Researcher: The site on this bacterial HEAT repeat domain-containing protein mixes aromatic and aliphatic side chains with charged and polar ones, across helices and loops. How can a nanobody cover the oily parts without stranding the polar groups away from water?

The target sequence is: MDEELKKRLAKDTDGLLTYEYIANHIGECDDIIGQLVDNMIKVDPNGQFTVSAARYLAAIGREKYAPQIDALIAAAIDKDRERRYIGDLLQSIWGDDYAQRAEELSASDNNFRRIYKRLFPASAI

The starting nanobody is: EVQLLESGGGEVQPGGSLRLSCAASGFTIEYGLISWYRQAPGKQREWVSVIIGEGKIDYAESVKGRFTISRDNAKNTLYLQMSSLRAEDTAVYYCAKGLFLGFDIFYRYWGQGTLVTVKP

Co-folded model of the target and the binder:
């Protein structure tokens, strides 16, 4: 990541600037995508745009950006203590049928289990 | 800078066909969240069709089966193939690039539009 871009993204106070940069440059920034994700996680105080970034990458290239998506989801779970944003990941990441598959997904996907348990604690087995 | 430029509008008879183009610059269209919208005279802008990433496509019910969205990644260009055109399809057509914000899609970037007129 060049110095001018570093300075610009360091001024991002809520994660929106970093999210917009990712969304507008994905496909042309694969060599720095790890640094962009690190900055996203650094600057987003509550998970709002971390969730948005994970959803965007999943919609445009789920397999290609799987490591970045997983990092963004894990960070969003840690940041979104008030559960304002992480619910949006359920459908976007695991599909419209996630509720019907919740037992299977909870057994095989740690991030799904953490989100689902936080949002629906009465469903514990 | 993200820019979008529509073209291909014109006059057509009912039942006719047109192909609209949207030339994109400042981003890679293959990895964009891109929609067509339209605005008929005196009406609110309405969503027409969307294409996302690896070819997730959807249409408004009013155009389903008649309109086809596609893109040419090598030309960085989005298309809307319109067939079986009707008078109610008369509108200015826009392409727009969006972002996920909350539970919705926010379309931050818009073209200038291209006019489609379906004559009686």
């Amino acid at each position: 990541m060049d110095e001018e871009l570093k300075k610009r993204l360091a001024k991002d106070t809520d994660g929106l600037l970093t999210y917009e940069y990712i969304a507008n440059h994905i496909g042309e920034c694969d060599d720095i995508i790890g640094q962009l994700v690190d900055n996203m996680i650094k600057v987003d105080p509550n998970g709002q745009f971390t969730v948005s970034a994970a959803r965007y990458l999943a919609a445009i290239g789920r397999e290609k950006y799987a490591p970045q998506i997983d990092a963004l989801i894990a960070a969003a779970i840690d940041k979104d203590r008030e559960r304002r944003y992480i619910g949006d990941l359920l459908q976007s990441i695991w599909g419209d049928d996630y509720a019907q598959r919740a037992e299977e997904l909870s057994a095989s996907d740690n991030n799904f289990r953490r989100i689902y348990k936080r949002l629906f604690p009465a469903s514990a087995i | 800078e993200v820019q979008l430029l529509e073209s291909g509008g014109g006059e057509v008879q009912p039942g006719g066909s047109l192909r609209l183009s949207c030339a994109a610059s400042g981003f890679t269209i293959e990895y964009g969240l891109i929609s067509w919208y339209r605005q008929a005279p005196g009406k609110q802008r309405e969503w027409v069709s969307v294409i996302i990433g690896e070819g997730k496509i959807d249409y408004a019910e009013s155009v389903k089966g008649r309109f086809t969205i596609s893109r040419d990644n090598a030309k960085n260009t989005l298309y809307l193939q319109m067939s079986s055109l009707r008078a109610e399809d008369t509108a200015v057509y826009y392409c727009a690039k969006g972002l996920f914000l909350g539970f919705d899609i926010f379309y931050r970037y818009w073209g200038q539009g291209t006019l489609v007129t379906v004559k009686p």

Modeller: Every structure and binding effect we discuss is predicted by computation, not measured. Numbering runs sequentially along each chain and follows no antibody scheme. Each candidate is built on and compared with the baseline, the best design so far.

Researcher: What does Phe100Pro do in the binder's CDR3?

Modeller: Phe100 lies against target Arg55, Tyr56 and Ala59, and its backbone hydrogen-bonds to target Tyr19 and Ser52. The substitution is computed to be strongly unfavorable, so the baseline stands. No reliable bound arrangement emerges. Proline removes a broad side chain and constrains the backbone, and either could spoil the loop's fit.

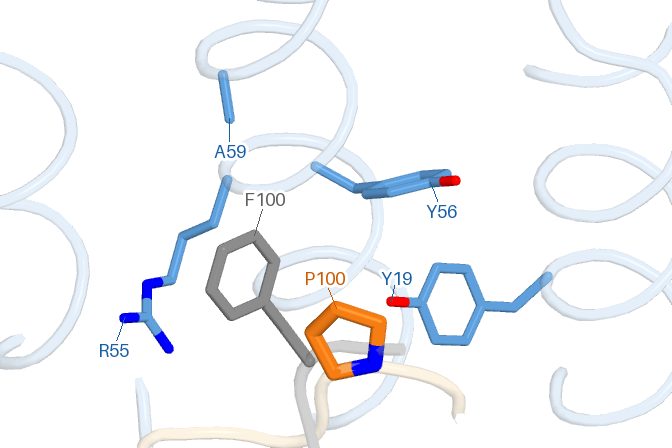
Phe100Pro is shown with the old side chain gray, the new one orange, and target Tyr19, Arg55, Tyr56 and Ala59 blue. These views use one predicted model apiece and draw its polar contacts as dashes; some don't hold up in repeat predictions, and the text doesn't count them.

Researcher: And Leu33Gly, in CDR1?

Modeller: Leu33 only grazes target Tyr56. This candidate is far inferior by the score and is dropped. Its placement on the target is uncertain. So light a contact hardly explains the loss, but leucine may support the binding loops, where glycine would leave a gap and add flexibility.

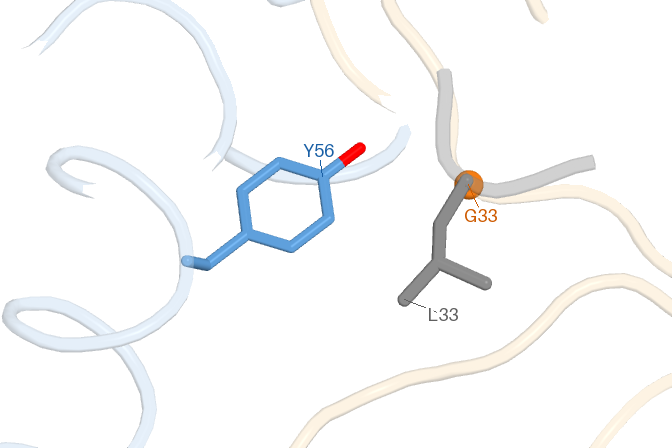
Leu33Gly is shown beside target Tyr56.

Researcher: What about Leu33Phe together with Tyr107Phe?

Modeller: Leu33 has that marginal contact, while Tyr107 in CDR3 has no lasting partner on the target. The pair is expected to reduce affinity and is not kept. Phe33 rests on target Tyr56, Phe107 remains unengaged, and binder Tyr109 gains packing against target Asn24. These added contacts do not explain the decline, and neither substitution can be blamed alone.

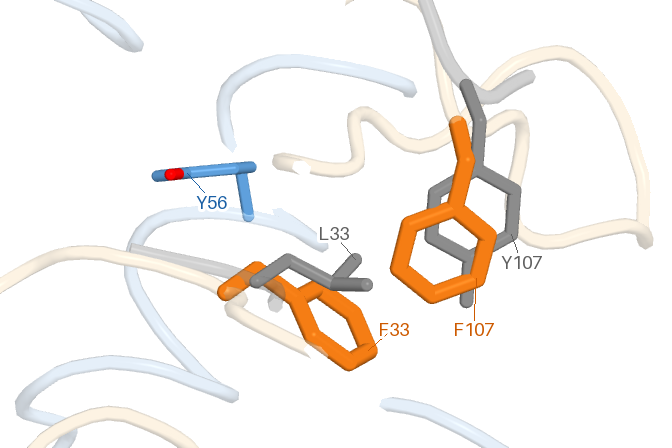
Leu33Phe and Tyr107Phe are shown with target Tyr56.

Researcher: How does Gly53Gln fare in CDR2?

Modeller: Gly53 just reaches target Ala59 and Ile60. Glutamine is inferior by the score, so glycine stays. Gln53 packs against Ile60 and hydrogen-bonds to its backbone. The cost presumably lies elsewhere, perhaps in a turn that suits glycine's backbone freedom.

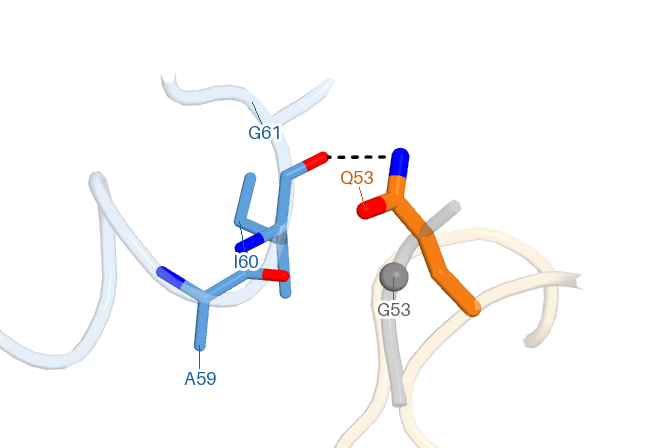
Gly53Gln is shown near target Ala59, Ile60 and Gly61.

Researcher: What follows from Phe103Tyr?

Modeller: Phe103, in CDR3, brushes target Arg55 and Asp88. Predicted affinity is essentially unchanged, and the baseline keeps phenylalanine. Tyr103 leans on Asp88, but its added hydroxyl seems to offer no net advantage.

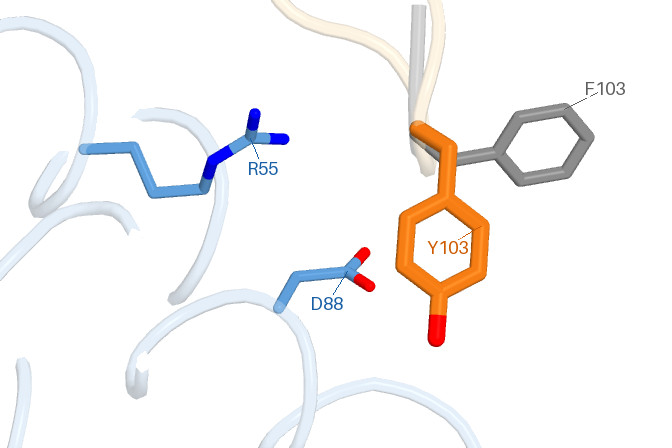
Phe103Tyr is shown with target Arg55 and Asp88.

Researcher: Suppose Thr28Arg and Phe100Met come together.

Modeller: Thr28 in CDR1 hydrogen-bonds to target Glu28, and Phe100 covers target Arg55, Tyr56 and Ala59. The combination is expected to enhance affinity and becomes the baseline. Arg28 packs against Glu28 and hydrogen-bonds to the backbone of target Gly27. Met100 preserves phenylalanine's packing partners and backbone bonds, while binder Tyr109 gains packing on target Asn24. Arginine may complement the nearby negative charge, and flexible methionine may fit the helix more easily, but their contributions cannot be separated.

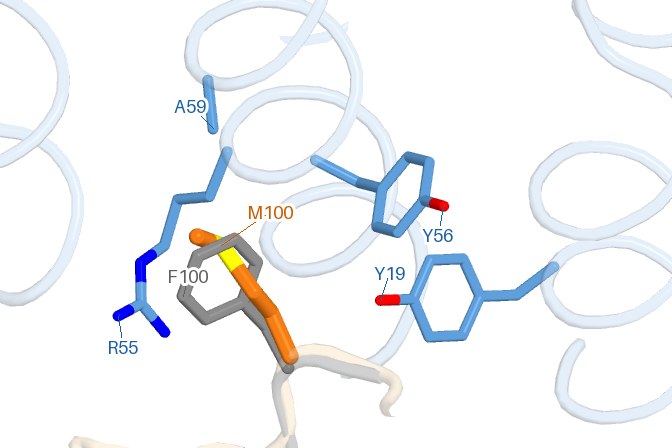
Phe100Met is shown among target Tyr19, Arg55, Tyr56 and Ala59.

Researcher: What happens with Lys97Leu, at the start of CDR3?

Modeller: Lys97 hydrogen-bonds to target Asn24 and the backbone of target Ala23. Leucine is superior by the score and is carried forward. It scarcely meets either residue, but CDR1's contacts shift. Binder Phe27 gains target His25 and Ile26, and binder Arg28 trades its bond to target Gly27 for a backbone-to-backbone bond with Ile26. Binder Tyr31 loses its packing on Gly27 and its backbone bond to target Tyr56. Burying lysine's charge may cost more than its hydrogen bonds repay, or the gain may come from the resettled loop.

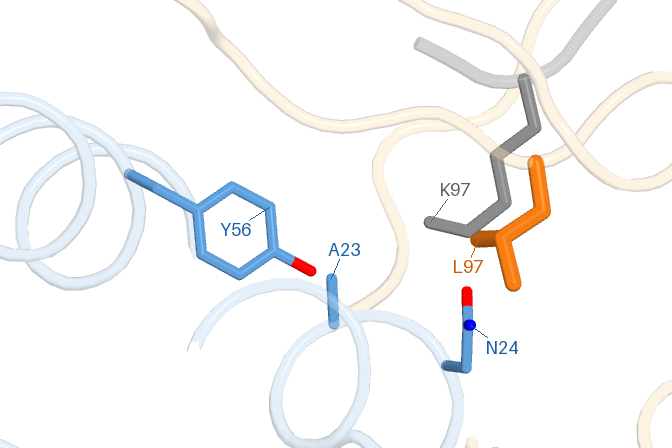
Lys97Leu is shown beside target Ala23, Asn24 and Tyr56.

Researcher: And Leu99Pro, further along that loop?

Modeller: Leu99 sits against target Tyr19, Glu20 and Ala23. Proline is expected to reduce affinity sharply, leaving the baseline as it is. The prediction gives no dependable pose. Proline probably lacks the reach to cover this helical surface, and may also distort CDR3.

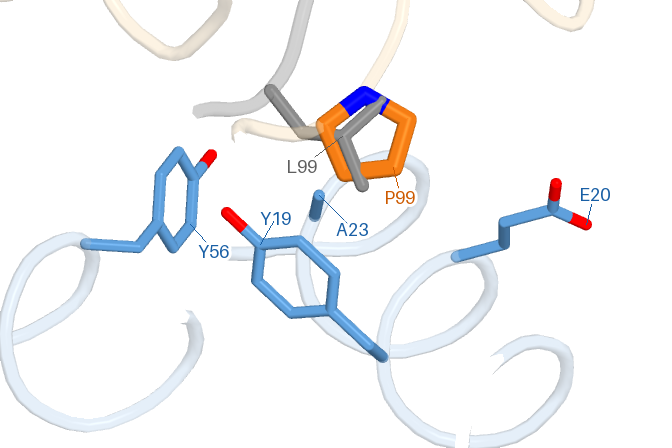
Leu99Pro is shown with target Tyr19, Glu20, Ala23 and Tyr56.

Researcher: What does Gly32Met do in CDR1?

Modeller: Gly32 makes only faint contact with target Ile26. The substitution is computed to be highly unfavorable and is discarded. Without a trustworthy complex the reason is tentative, but there may be too little room for a long side chain.

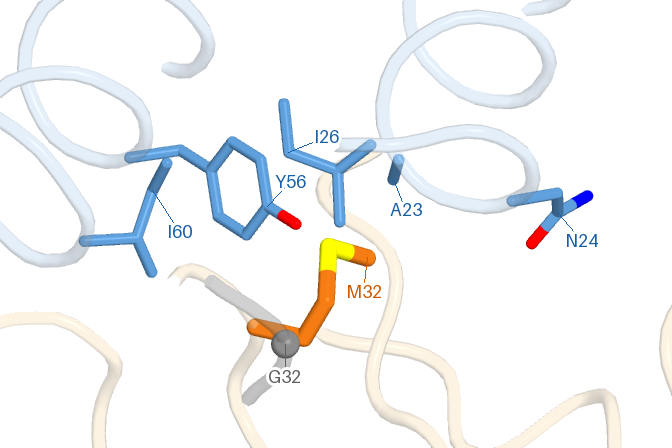
Gly32Met is overlaid on the earlier design's pose, with target Ala23, Asn24, Ile26, Tyr56 and Ile60.

Researcher: How about Gly32Ser with Met100Pro?

Modeller: Gly32 skims target Ile26. In this baseline, Met100 packs against target Arg55 and Tyr56 and makes a backbone hydrogen bond to target Tyr19. By the score, the candidate is inferior, and neither substitution is retained. Ser32 lightly touches target Ile26, Tyr56 and Ile60. Pro100 keeps the Tyr19 bond and Tyr56 contact but loses Arg55. Binder Tyr31 exchanges target Ile60 for Gly27, and binder Leu99 loses target Ala23. Thinner packing by CDR3 is a plausible cause, though serine may contribute.

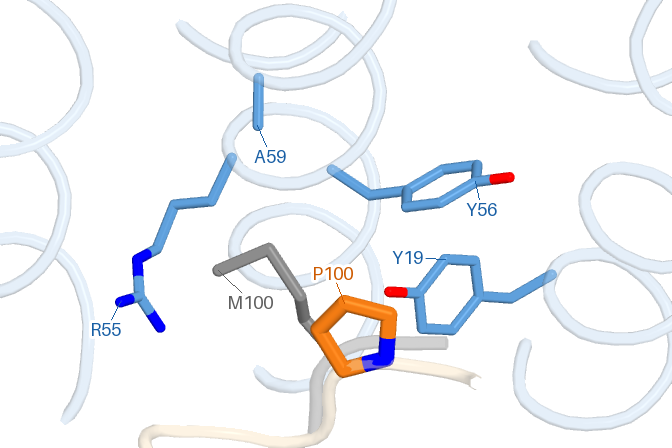
Met100Pro is shown among target Tyr19, Arg55, Tyr56 and Ala59.

Researcher: What comes of Tyr31Trp plus Tyr109Asp?

Modeller: Tyr31 in CDR1 contacts target Ile26, Ile60 and Lys64, while Tyr109 in CDR3 lies on target Asn24. A large reduction in affinity is expected, so both tyrosines stay. The candidate cannot be placed with confidence. Tryptophan might crowd its neighbors, and aspartate replaces an aromatic surface with a charge that is costly to bury. Either or both could be responsible.

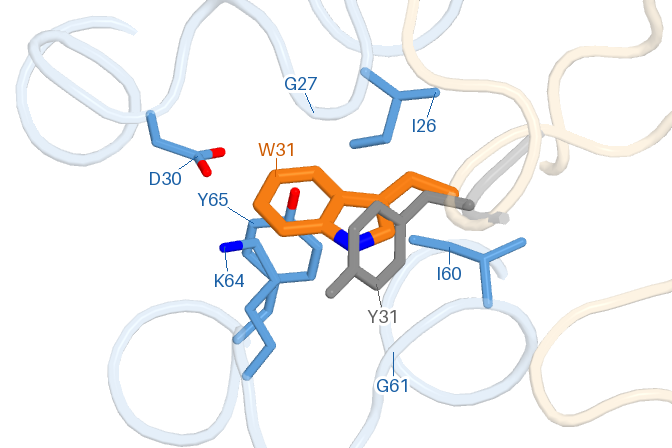
Tyr31Trp is overlaid on the earlier design's pose, with target Ile26, Gly27, Asp30, Ile60, Gly61, Lys64 and Tyr65.

Researcher: What about Leu99Met?

Modeller: Leu99 still covers target Tyr19, Glu20 and Ala23. Methionine is computed to be favorable and joins the baseline. It touches the same residues, while binder Gly102 gains a backbone hydrogen bond to target Ser52 and binder Tyr31 loses target Ile60. An unbranched hydrophobic chain may preserve the coverage while letting CDR3 settle more comfortably.

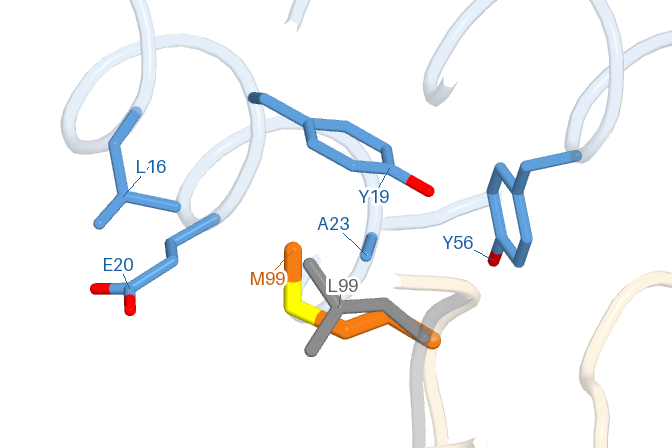
Leu99Met is shown with target Leu16, Tyr19, Glu20, Ala23 and Tyr56.

Researcher: And Tyr31Leu?

Modeller: Tyr31 now rests against target Ile26 and Lys64. The candidate is about level by the score, and tyrosine remains. Leu31 keeps both contacts, and binder Leu97 gains packing on target Asn24. This suggests that nonpolar contact matters more here than the ring or its hydroxyl.

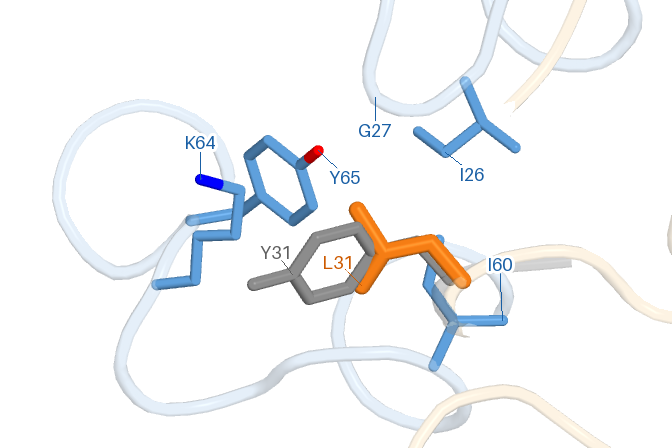
Tyr31Leu is shown near target Ile26, Gly27, Ile60, Lys64 and Tyr65.

Researcher: How do Gly26Glu and Arg28Leu act together in CDR1?

Modeller: Gly26 lies at the fringe of target Asn24, His25 and Glu28. Arg28 packs along target Gly27 and Glu28 and shares a backbone hydrogen bond with target Ile26. The pair is computed to be unfavorable and is set aside. Glu26 finds no stable contact, and Leu28 retains only Glu28. Binder Val2 loses target Asn24, binder Phe27 swaps His25 for Asn24, and binder Tyr31 swaps target Lys64 for Gly27. Both substitutions make the loop more negative near an acidic target residue, which may hurt, as may the lost backbone bond.

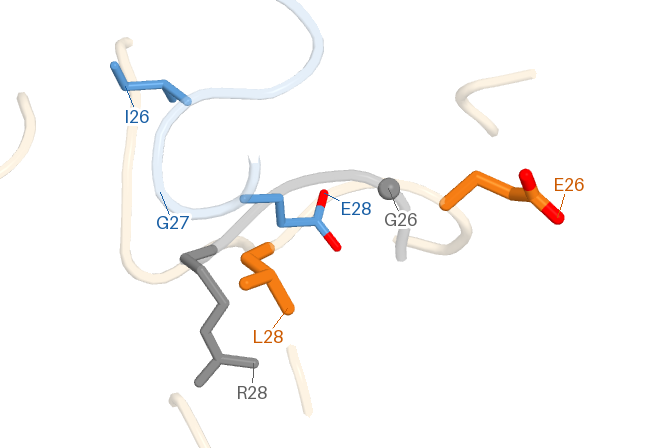
Arg28Leu and Gly26Glu are shown with target Ile26, Gly27 and Glu28.

Researcher: What does Ile52Met do in CDR2?

Modeller: Ile52 nestles against target Ala59 and Ile60. Methionine is inferior by the score, so isoleucine is kept. Met52 makes only glancing contact with Ala59, suggesting that the compact, branched side chain fills this spot better.

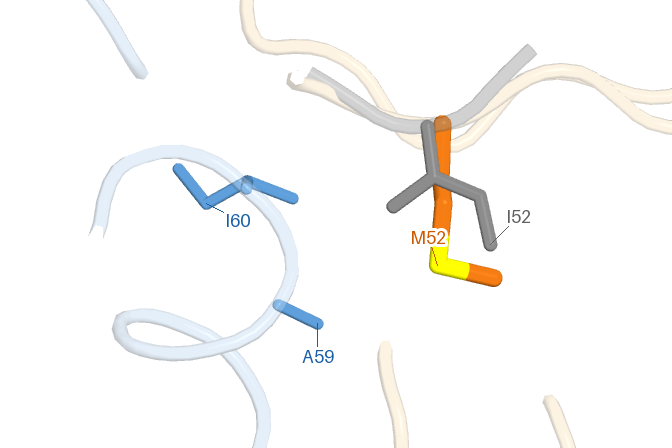
Ile52Met is shown beside target Ala59 and Ile60.

Researcher: Which design comes out best overall?

Modeller: The one carrying Thr28Arg, Lys97Leu, Leu99Met and Phe100Met. It is far superior to the start by the score, and its interface is predicted with confidence.

Its sequence is: EVQLLESGGGEVQPGGSLRLSCAASGFRIEYGLISWYRQAPGKQREWVSVIIGEGKIDYAESVKGRFTISRDNAKNTLYLQMSSLRAEDTAVYYCALGMMLGFDIFYRYWGQGTLVTVKP

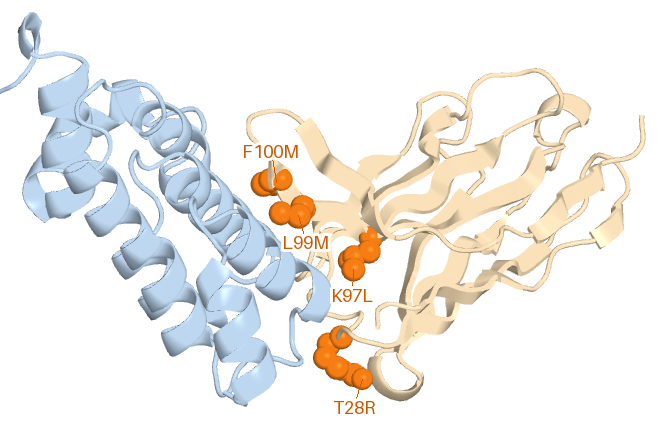
The whole final complex is shown with the target pale blue, the binder pale orange, and side chains that differ from the start as orange spheres.

Researcher: So what does this target want from a binder?

Modeller: The predictions favor flexible hydrophobic side chains in CDR3, with Met99 over target Tyr19, Glu20 and Ala23, and Met100 over target Arg55 and Tyr56. The backbone at binder positions 100 and 102 supplies hydrogen bonds. Around them, binder Leu101 meets target Tyr19 and Phe49, binder Arg108 forms a salt bridge with target Glu20, and binder Tyr109 covers target Asn24, though no candidate isolates their worth. At binder position 97, leucine is preferred to lysine.

In the other binder loops, the predictions favor isoleucine at 52, leucine at 33, glycine at 32 and 53, and either tyrosine or leucine at 31. Arginine at 28 appears suitable, on evidence from paired substitutions only. They argue against proline at 99 or 100, bulk at 32 and glycine at 33, and more tentatively against making CDR1 more negative. Extra contacts alone are a poor guide to predicted affinity here, since a design can gain a hydrogen bond and fall behind, or give some up and improve.